A minibinder for an actinomycete alpha/beta hydrolase

Our target is an alpha/beta hydrolase family protein from Actinomycetes: MATFVLIHGGGSTAWDWHRVSPLFESAGHHVVAVDLPIEDARSGLEEYVSVVTAAVGDRRDVIVVGHSLGGFTAPLVRDALQAEGLVYLAGMIPSPGEAFVDWWTNTGHHLEDVDADPAVTFFDDVPAALADGARSRGRDQKGEWMSSPWPGERHHPATTRAILATGDRFFPAPFMRRHISDRLGIEPIEIPGGHYAPLSQPNAVAAALLHFAGEITAQRDA

Our starting design is a 63-residue minibinder: MRRFRRSGGKVTAEDLRELLAELLERAGPESRPPVKFTYIMIVSSDDPDEAYDKLLELLDEYS

This is the structural model for those sequences.
């Protein structure tokens, strides 16, 4: 049994995980997914980590998953909980001392080429009712932390994985393959779907994460 | 420096795109990516009037 700690992306909520969470639970795992205090401009990554760790409590055998912007929070949660694993899911991979505002230029992501319409960029592969559900729950992503140096430490490749969705229009697959290789030194796990694969491809997302949980268990027993 | 005023009618997609253009102009090249990211997050909501008000607040940060 593992505890999956699921960190939502920018402007979003824990609702993004509602199609994935039952798949972990039916496989005998526990899920913790909470709303980060993103609407408070004075809340930073430290406050985000505190909200998550309070919700996790004394649960053990933790795997942290960060979706999209949640990649800035998830590694910090991994360190605070001494988690057994970390997964970036269509996620931004930060670097120590780098600010979010500089991440775009430093990674070579061409945001100027991304369609500004979220129906295209985020939700083109998401069934309409689910896309409507996500959009109706959208929140202001604030935070002075975005201009501050990222406070995290080096990643741990042996216990870190990264998933890209091959149809992702916000973080296209060629960019994500390069980004994951450059910053983590690992090969990506590639799944179908777009940027909100947790909504459009819940079975593929869950299968990749359950496979990783099995790898961690096998390492412990070896 | 352009000044934006909300018209008396409902907010349109063109109104939001005009705000994006002004935001990107004021932010300058180094800030354009995080500003466009913030724009996309704000307009992800299905409420264009609320998005417009939030974007005006963001625009004031670049005055």
């Amino acid at each position: 049994m593992a505890t999956f700690v699921l960190i939502h992306g920018g402007g979003s909520t824990a609702w993004d995980w509602h199609r994935v969470s039952p798949l972990f639970e039916s496989a005998g795992h526990h899920v913790v997914a909470v709303d980060l205090p993103i609407e408070d401009a004075r809340s930073g990554l430290e406050e985000y980590v505190s909200v998550v760790t309070a919700a996790v409590g004394d649960r053990r055998d933790v795997i942290v998953v960060g979706h999209s912007l949640g990649g800035f929070t998830a590694p910090l949660v991994r360190d605070a909980l001494q988690a057994e694993g970390l997964v970036y899911l269509a996620g931004m991979i930060p670097s120590p001392g780098e600010a979010f505002v500089d991440w775009w230029t430093n990674t070579g992501h061409h945001l100027e080429d991304v369609d500004a319409d979220p129906a295209v960029t985020f939700f083109d592969d998401v069934p309409a009712a689910l896309a409507d559900g996500a959009r109706s729950r959208g929140r202001d992503q604030k935070g002075e932390w975005m201009s501050s140096p990222w406070p995290g430490e080096r990643h741990h490749p042996a216990t870190t994985r990264a998933i890209l969705a091959t149809g992702d229009r916000f973080f296209p697959a060629p960019f994500m393959r390069r980004h994951i290789s450059d910053r983590l030194g690992i090969e990506p796990i590639e799944i179908p779907g777009g940027h909100y694969a947790p909504l459009s491809q819940p079975n593929a997302v869950a299968a990749a994460l359950l496979h990783f949980a099995g790898e961690i268990t096998a390492q412990r027993d070896a | 420096m352009r000044r934006f005023r909300r018209s008396g009618g409902k907010v349109t997609a063109e109104d939001l795109r005009e705000l994006l253009a002004e935001l990107l102009e004021r932010a300058g090249p180094e800030s354009r990516p995080p500003v466009k990211f913030t724009y996309i997050m704000i307009v992800s909501s299905d409420d264009p009037d609320e998005a417009y008000d939030k974007l005006l607040e963001l625009l004031d940060e670049y005055s």

The site on the target combines aromatic and aliphatic side chains, including Phe100, Trp104, Leu111, Pro118, Phe122 and Phe170, with charged ones such as Arg135 and Asp140. The binder lays its second helix across this surface, while its Lys54, on the third helix, forms a salt bridge with the target's Asp140.

Every structure and binding effect here is a computational prediction, with no laboratory measurement behind it. Each step makes substitutions in the incumbent, the best design so far, and is compared with it.

We begin with Pro33Ala + Lys36Gly + Ser44Thr + Asp46Asn. If these substitutions are made, the binder is predicted to bind worse. Ala33 and Gly36 only graze the target's Leu111, giving up packing on its Trp104 and hydrogen bonds to its backbone, respectively. Thr44 trades the target's Pro118 and Arg135 for Phe122, and Asn46 loses the salt bridge to Arg135. The binder shifts as well, so we cannot blame any one change.

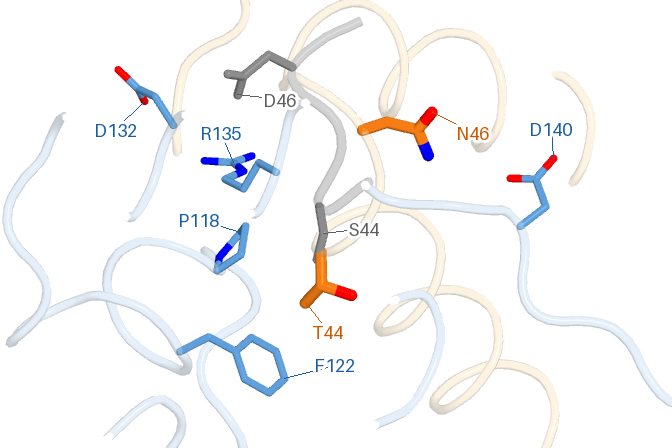
Ser44Thr + Asp46Asn near the target's Pro118, Phe122 and Arg135, with old side chains gray, new ones orange and target residues blue. Dashes in these pictures mark polar contacts in a single prediction; the description keeps to bonds found in a majority of the models.

The binder bearing Pro34Lys is predicted to underperform the incumbent. Proline packs on the target's Val101, which lysine hardly reaches, and the binder's Ile40 loses the target's Ala116. A flexible, charged side chain probably suits this nonpolar patch poorly.

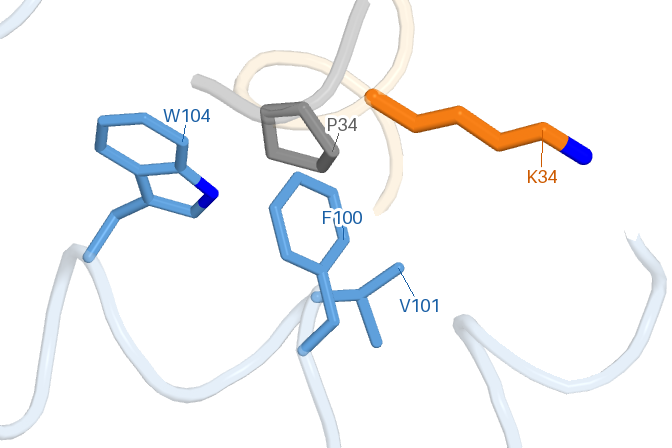
Pro34Lys beside the target's Phe100, Val101 and Trp104.

From what the model says, Ser44Met likely has little effect on binding. Serine touches the target's Pro118 and makes a backbone hydrogen bond to Arg135. Methionine extends the packing to the target's Gly11, Phe122 and Phe123 but loses that bond, and the two effects may cancel.

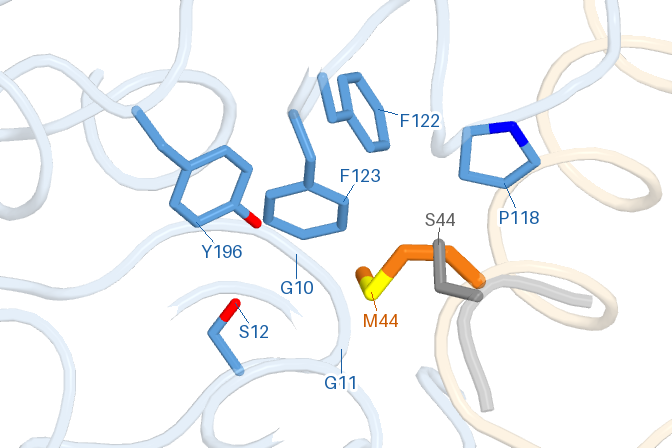
Ser44Met with the target's Gly11, Pro118, Phe122 and Phe123.

In simulations of the complex, the Ser45Asp variant binds far less favorably than the incumbent. Serine just brushes the target's Arg135, while aspartate packs on its Gly138. These contacts do not explain so large a drop.

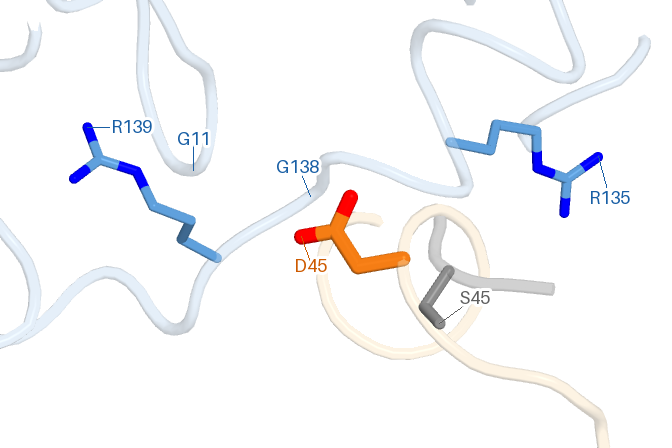
Ser45Asp near the target's Arg135, Gly138 and Arg139.

If we make Pro33Leu + Pro34Arg + Tyr39Phe + Lys54Gln, the binder is expected to bind far worse. The model cannot place it with confidence, so we have no new contacts to read. The original residues meet the target's Trp104, Leu111, Val101, Ala116 and Asp140, and this step cannot tell us which matters most.

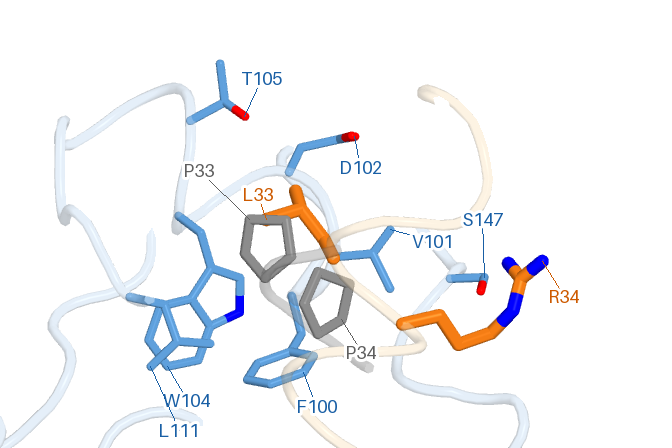
Pro33Leu + Pro34Arg near the target's Val101, Trp104 and Leu111.

The binder bearing Glu30Asp is predicted to perform like the incumbent. This loop residue exchanges a glancing contact with the target's Val101 for one with Thr105. It keeps its charge and stays at the rim, where length presumably matters little.

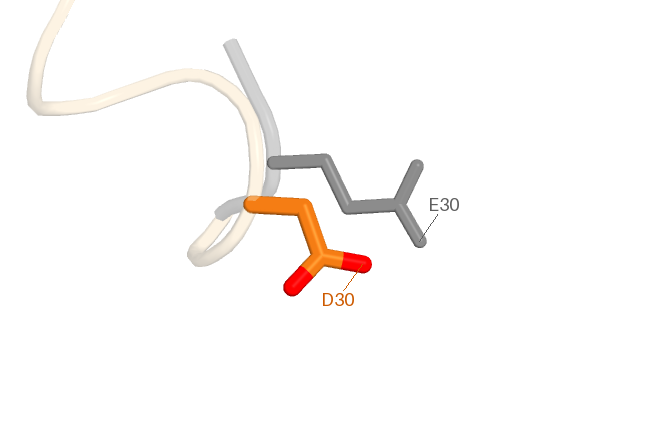
Glu30Asp, with no target residue close enough to be drawn.

According to the model, Pro33Leu alone likely diminishes binding severely. Proline's packing on the target's Trp104 and Leu111 gives way to no reliable arrangement at all. Leucine is also nonpolar, so its size or shape may be the trouble. This change could by itself account for the earlier combination containing it.

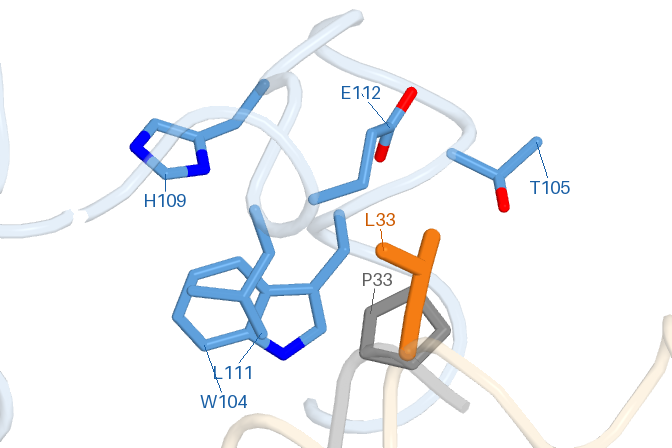
Pro33Leu beside the target's Trp104, Thr105 and Leu111.

In simulations, the Pro34Trp + Phe37Leu + Met41Asn + Lys54Gly variant binds far less favorably than the incumbent. No convincing complex emerges. The set removes the ring that sits among the target's Leu69, Phe100, Trp104 and Phe170, puts a polar group where methionine meets its Phe122, and deletes the salt bridge to its Asp140. Any of these, or the bulky Trp34, could contribute.

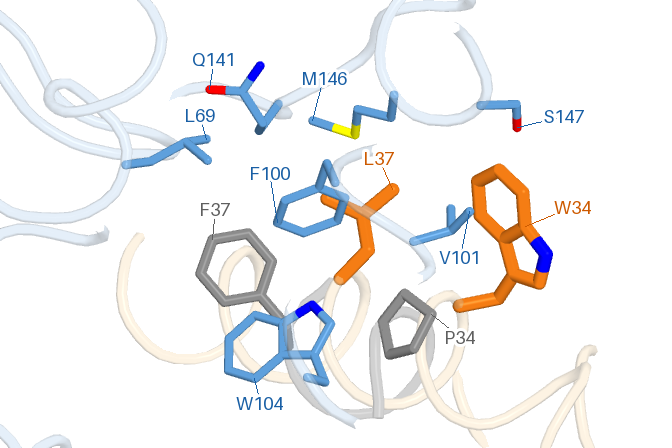
Pro34Trp + Phe37Leu among the target's Leu69, Phe100, Val101 and Trp104.

If Lys36Tyr is made, the binder should bind worse, by the model's estimate. Lysine hydrogen bonds to the backbone of the target's Leu111 and Val114 and packs on Leu111 and Ala116. Tyrosine keeps the Val114 bond and the Leu111 packing but loses the rest. A flexible chain ending in an amine seems a better match for this loop's carbonyls.

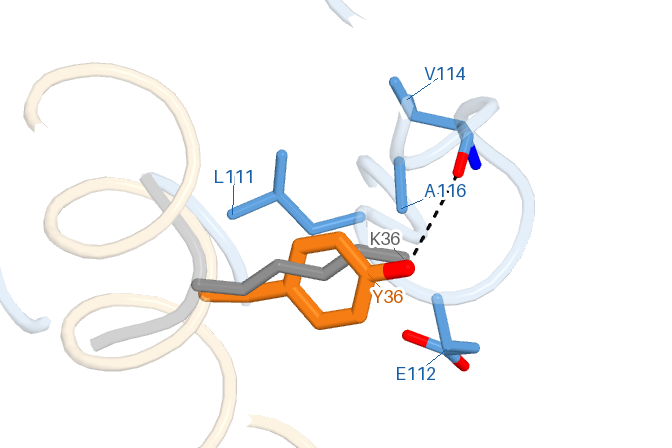
Lys36Tyr against the target's Leu111, Val114 and Ala116.

The binder bearing Tyr39Pro is predicted to fall far below the incumbent. Tyrosine rests on the target's Ala116, whereas the proline variant finds no dependable placement. Proline lacks the amide hydrogen needed within a helix, so it probably distorts the one carrying the interface.

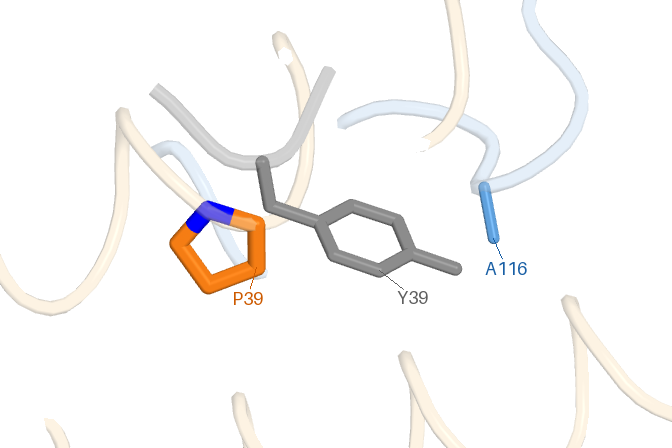
Tyr39Pro next to the target's Ala116.

From what the model says, Pro33Trp likely weakens binding greatly. In place of proline's fit against the target's Trp104 and Leu111, we get an uncertain complex. Together with leucine, this suggests that large hydrophobic groups do not fit here.

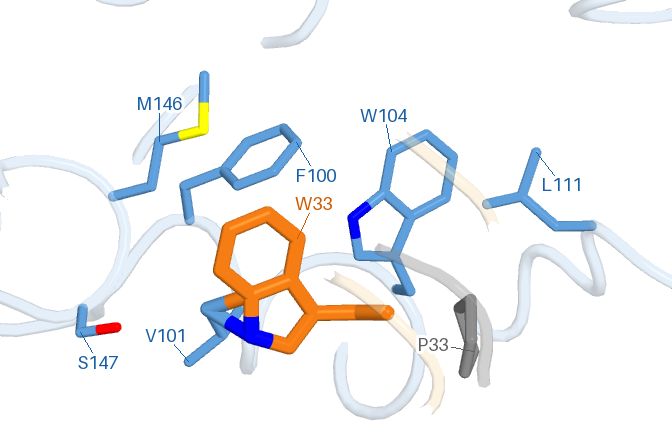
Pro33Trp near the target's Phe100, Trp104 and Leu111.

In simulations, the Met41Phe variant binds much less favorably than the incumbent. Methionine lies against the target's Gly10 and Phe122, and with phenylalanine the binder's position becomes unreliable. A rigid ring may be too wide for that space.

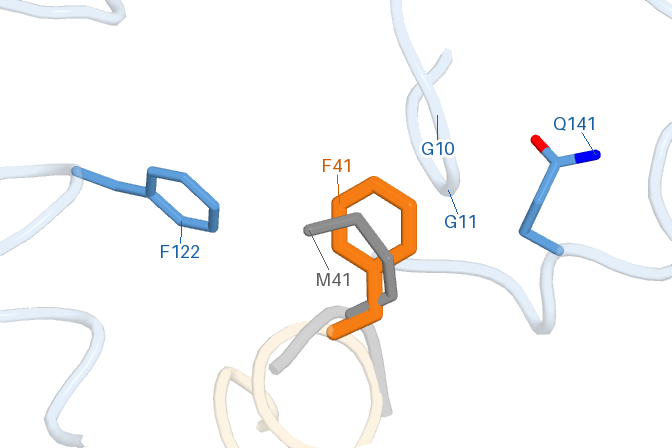
Met41Phe beside the target's Gly10, Gly11, Phe122 and Gln141.

If Phe37Tyr is made, the binder is predicted to bind better, and this design becomes the incumbent. The ring still packs on the target's Phe100, Trp104 and Phe170, though no longer on Leu69. We see no hydrogen bond from the added hydroxyl, so the contacts leave the gain unexplained.

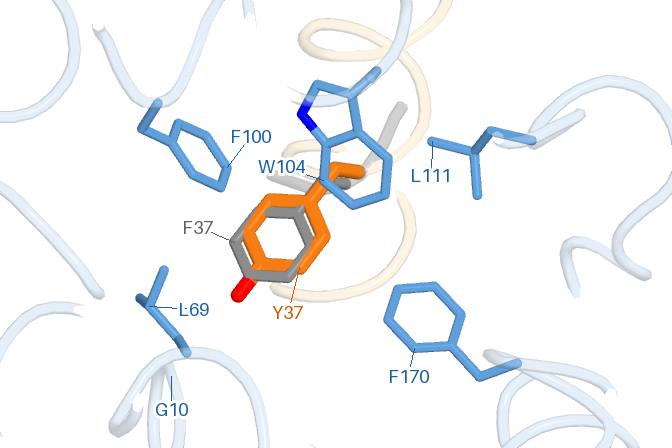
Phe37Tyr among the target's Leu69, Phe100, Trp104 and Phe170.

The binder bearing Met41Leu is predicted to outperform the incumbent, so we carry it forward along with Tyr37. Leucine keeps the target's Gly10 and Phe122 and adds Gln141. The binder's Tyr37 now reaches the target's Met92, and its Ser45 meets Gly138, although its Asp46 comes near the like-charged Asp140. A compact aliphatic side chain may let the helix settle more snugly.

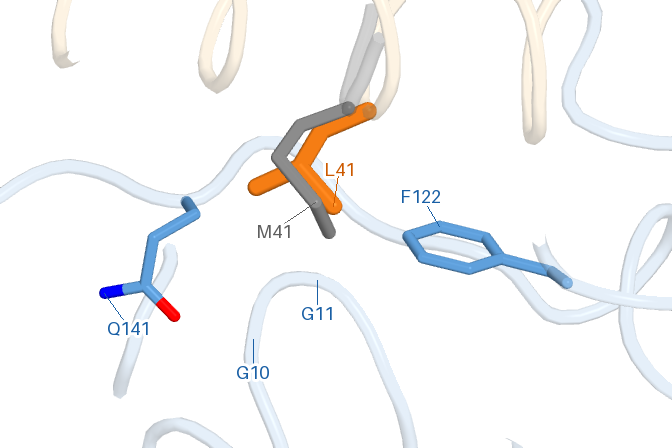
Met41Leu with the target's Gly10, Phe122 and Gln141.

The model says that Pro33Asp + Pro34Phe + Ile40Leu + Ser44Met likely enhances binding, and the whole set joins the incumbent. Asp33 still packs on the target's Trp104 and adds hydrogen bonds to His110 and the Leu111 backbone. Phe34 keeps the target's Val101 and trades Trp104 for Phe100 and Met146. Leu40 adds the target's Pro118 and Phe170 to Ala116 and Phe122. Met44 gains the target's Phe122 and Phe123, this time retaining the backbone bond to Arg135. Both packing and polar contacts plausibly help, but the credit belongs to the group, and Ser44Met alone made little difference earlier.

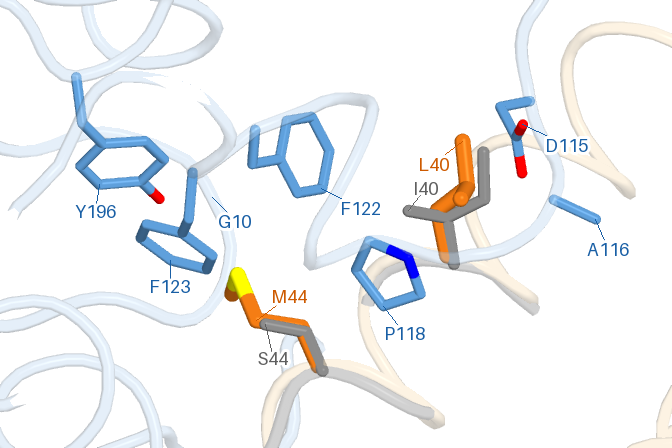
Ile40Leu + Ser44Met near the target's Ala116, Pro118, Phe122 and Phe123.

In simulations, the Leu40Lys variant binds far less favorably than the incumbent. Lysine keeps the target's Phe122 and Phe170 and hydrogen bonds to Thr121, but leaves Ala116 and Pro118. The binder's Lys36, Tyr39 and Leu41 also lose their holds on the target's Val114, Ala116 and Phe122, respectively. The new bond apparently cannot pay for a charge in this nonpolar hollow.

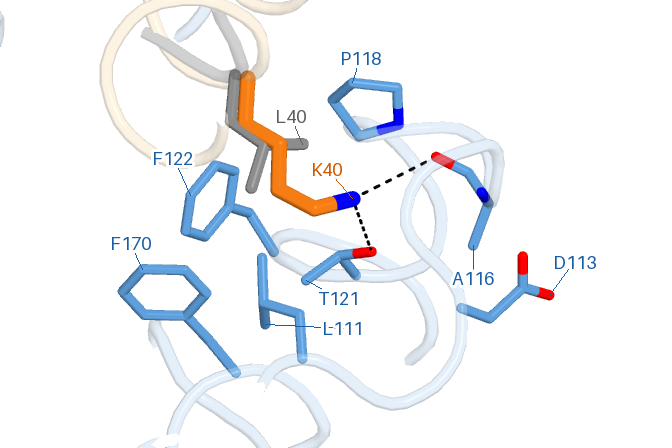
Leu40Lys among the target's Ala116, Pro118, Thr121, Phe122 and Phe170.

If Leu40Glu is made, the binder is expected to bind far worse. Leucine's packing on the target's Ala116, Pro118, Phe122 and Phe170 is replaced by no trustworthy complex. Since both signs of charge fare badly, burying a charge is the likely problem.

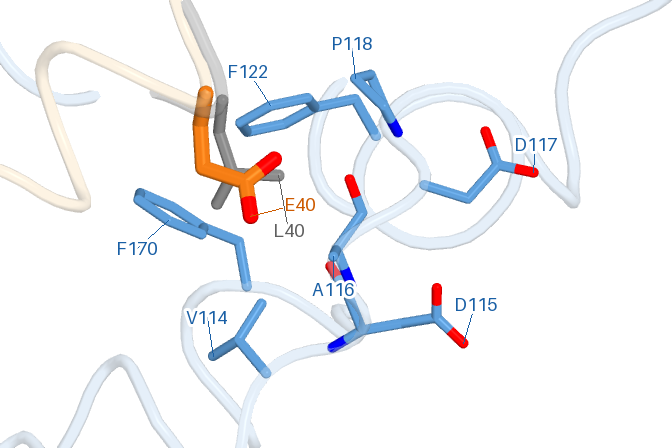
Leu40Glu near the target's Ala116, Pro118, Phe122 and Phe170.

The best design overall carries Pro33Asp + Pro34Phe + Phe37Tyr + Ile40Leu + Met41Leu + Ser44Met. It has a confidently modelled interface and is predicted to bind far better than the start.

Its sequence is: MRRFRRSGGKVTAEDLRELLAELLERAGPESRDFVKYTYLLIVMSDDPDEAYDKLLELLDEYS

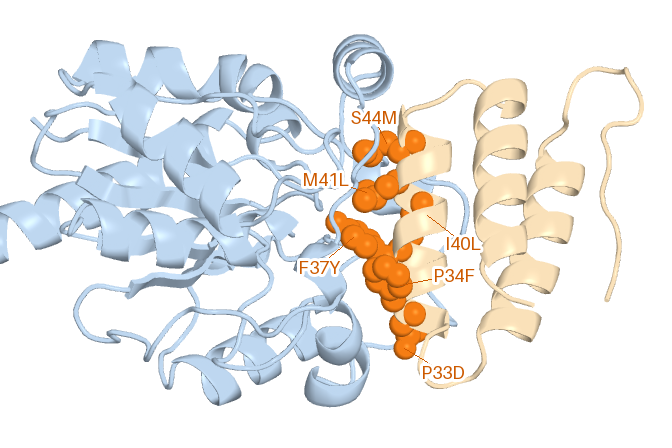
The whole final complex, with the target pale blue, the binder pale orange and the side chains that differ from the start as orange spheres.

So what does this target want? The predictions favor a helix with a largely nonpolar face: tyrosine at binder position 37 among the target's Phe100, Trp104 and Phe170, and leucines at 40 and 41 against its Phe122. Phenylalanine at 34 and methionine at 44 extend that face, and aspartate at 33 bonds to the target's His110, though these three and Leu40 improve the prediction only as a tested set. At the edges, the predictions favor keeping the binder's Lys36 for the target's loop backbone. The binder's Tyr39 and Lys54 also stay in contact, but Lys54 is never tested alone.

The predictions argue against large hydrophobic residues at binder position 33, lysine at 34, proline at 39, either charge at 40, phenylalanine at 41 and aspartate at 45. Above all, they favor side chains matched to each hollow in size and shape, since hydrophobic character alone is not enough.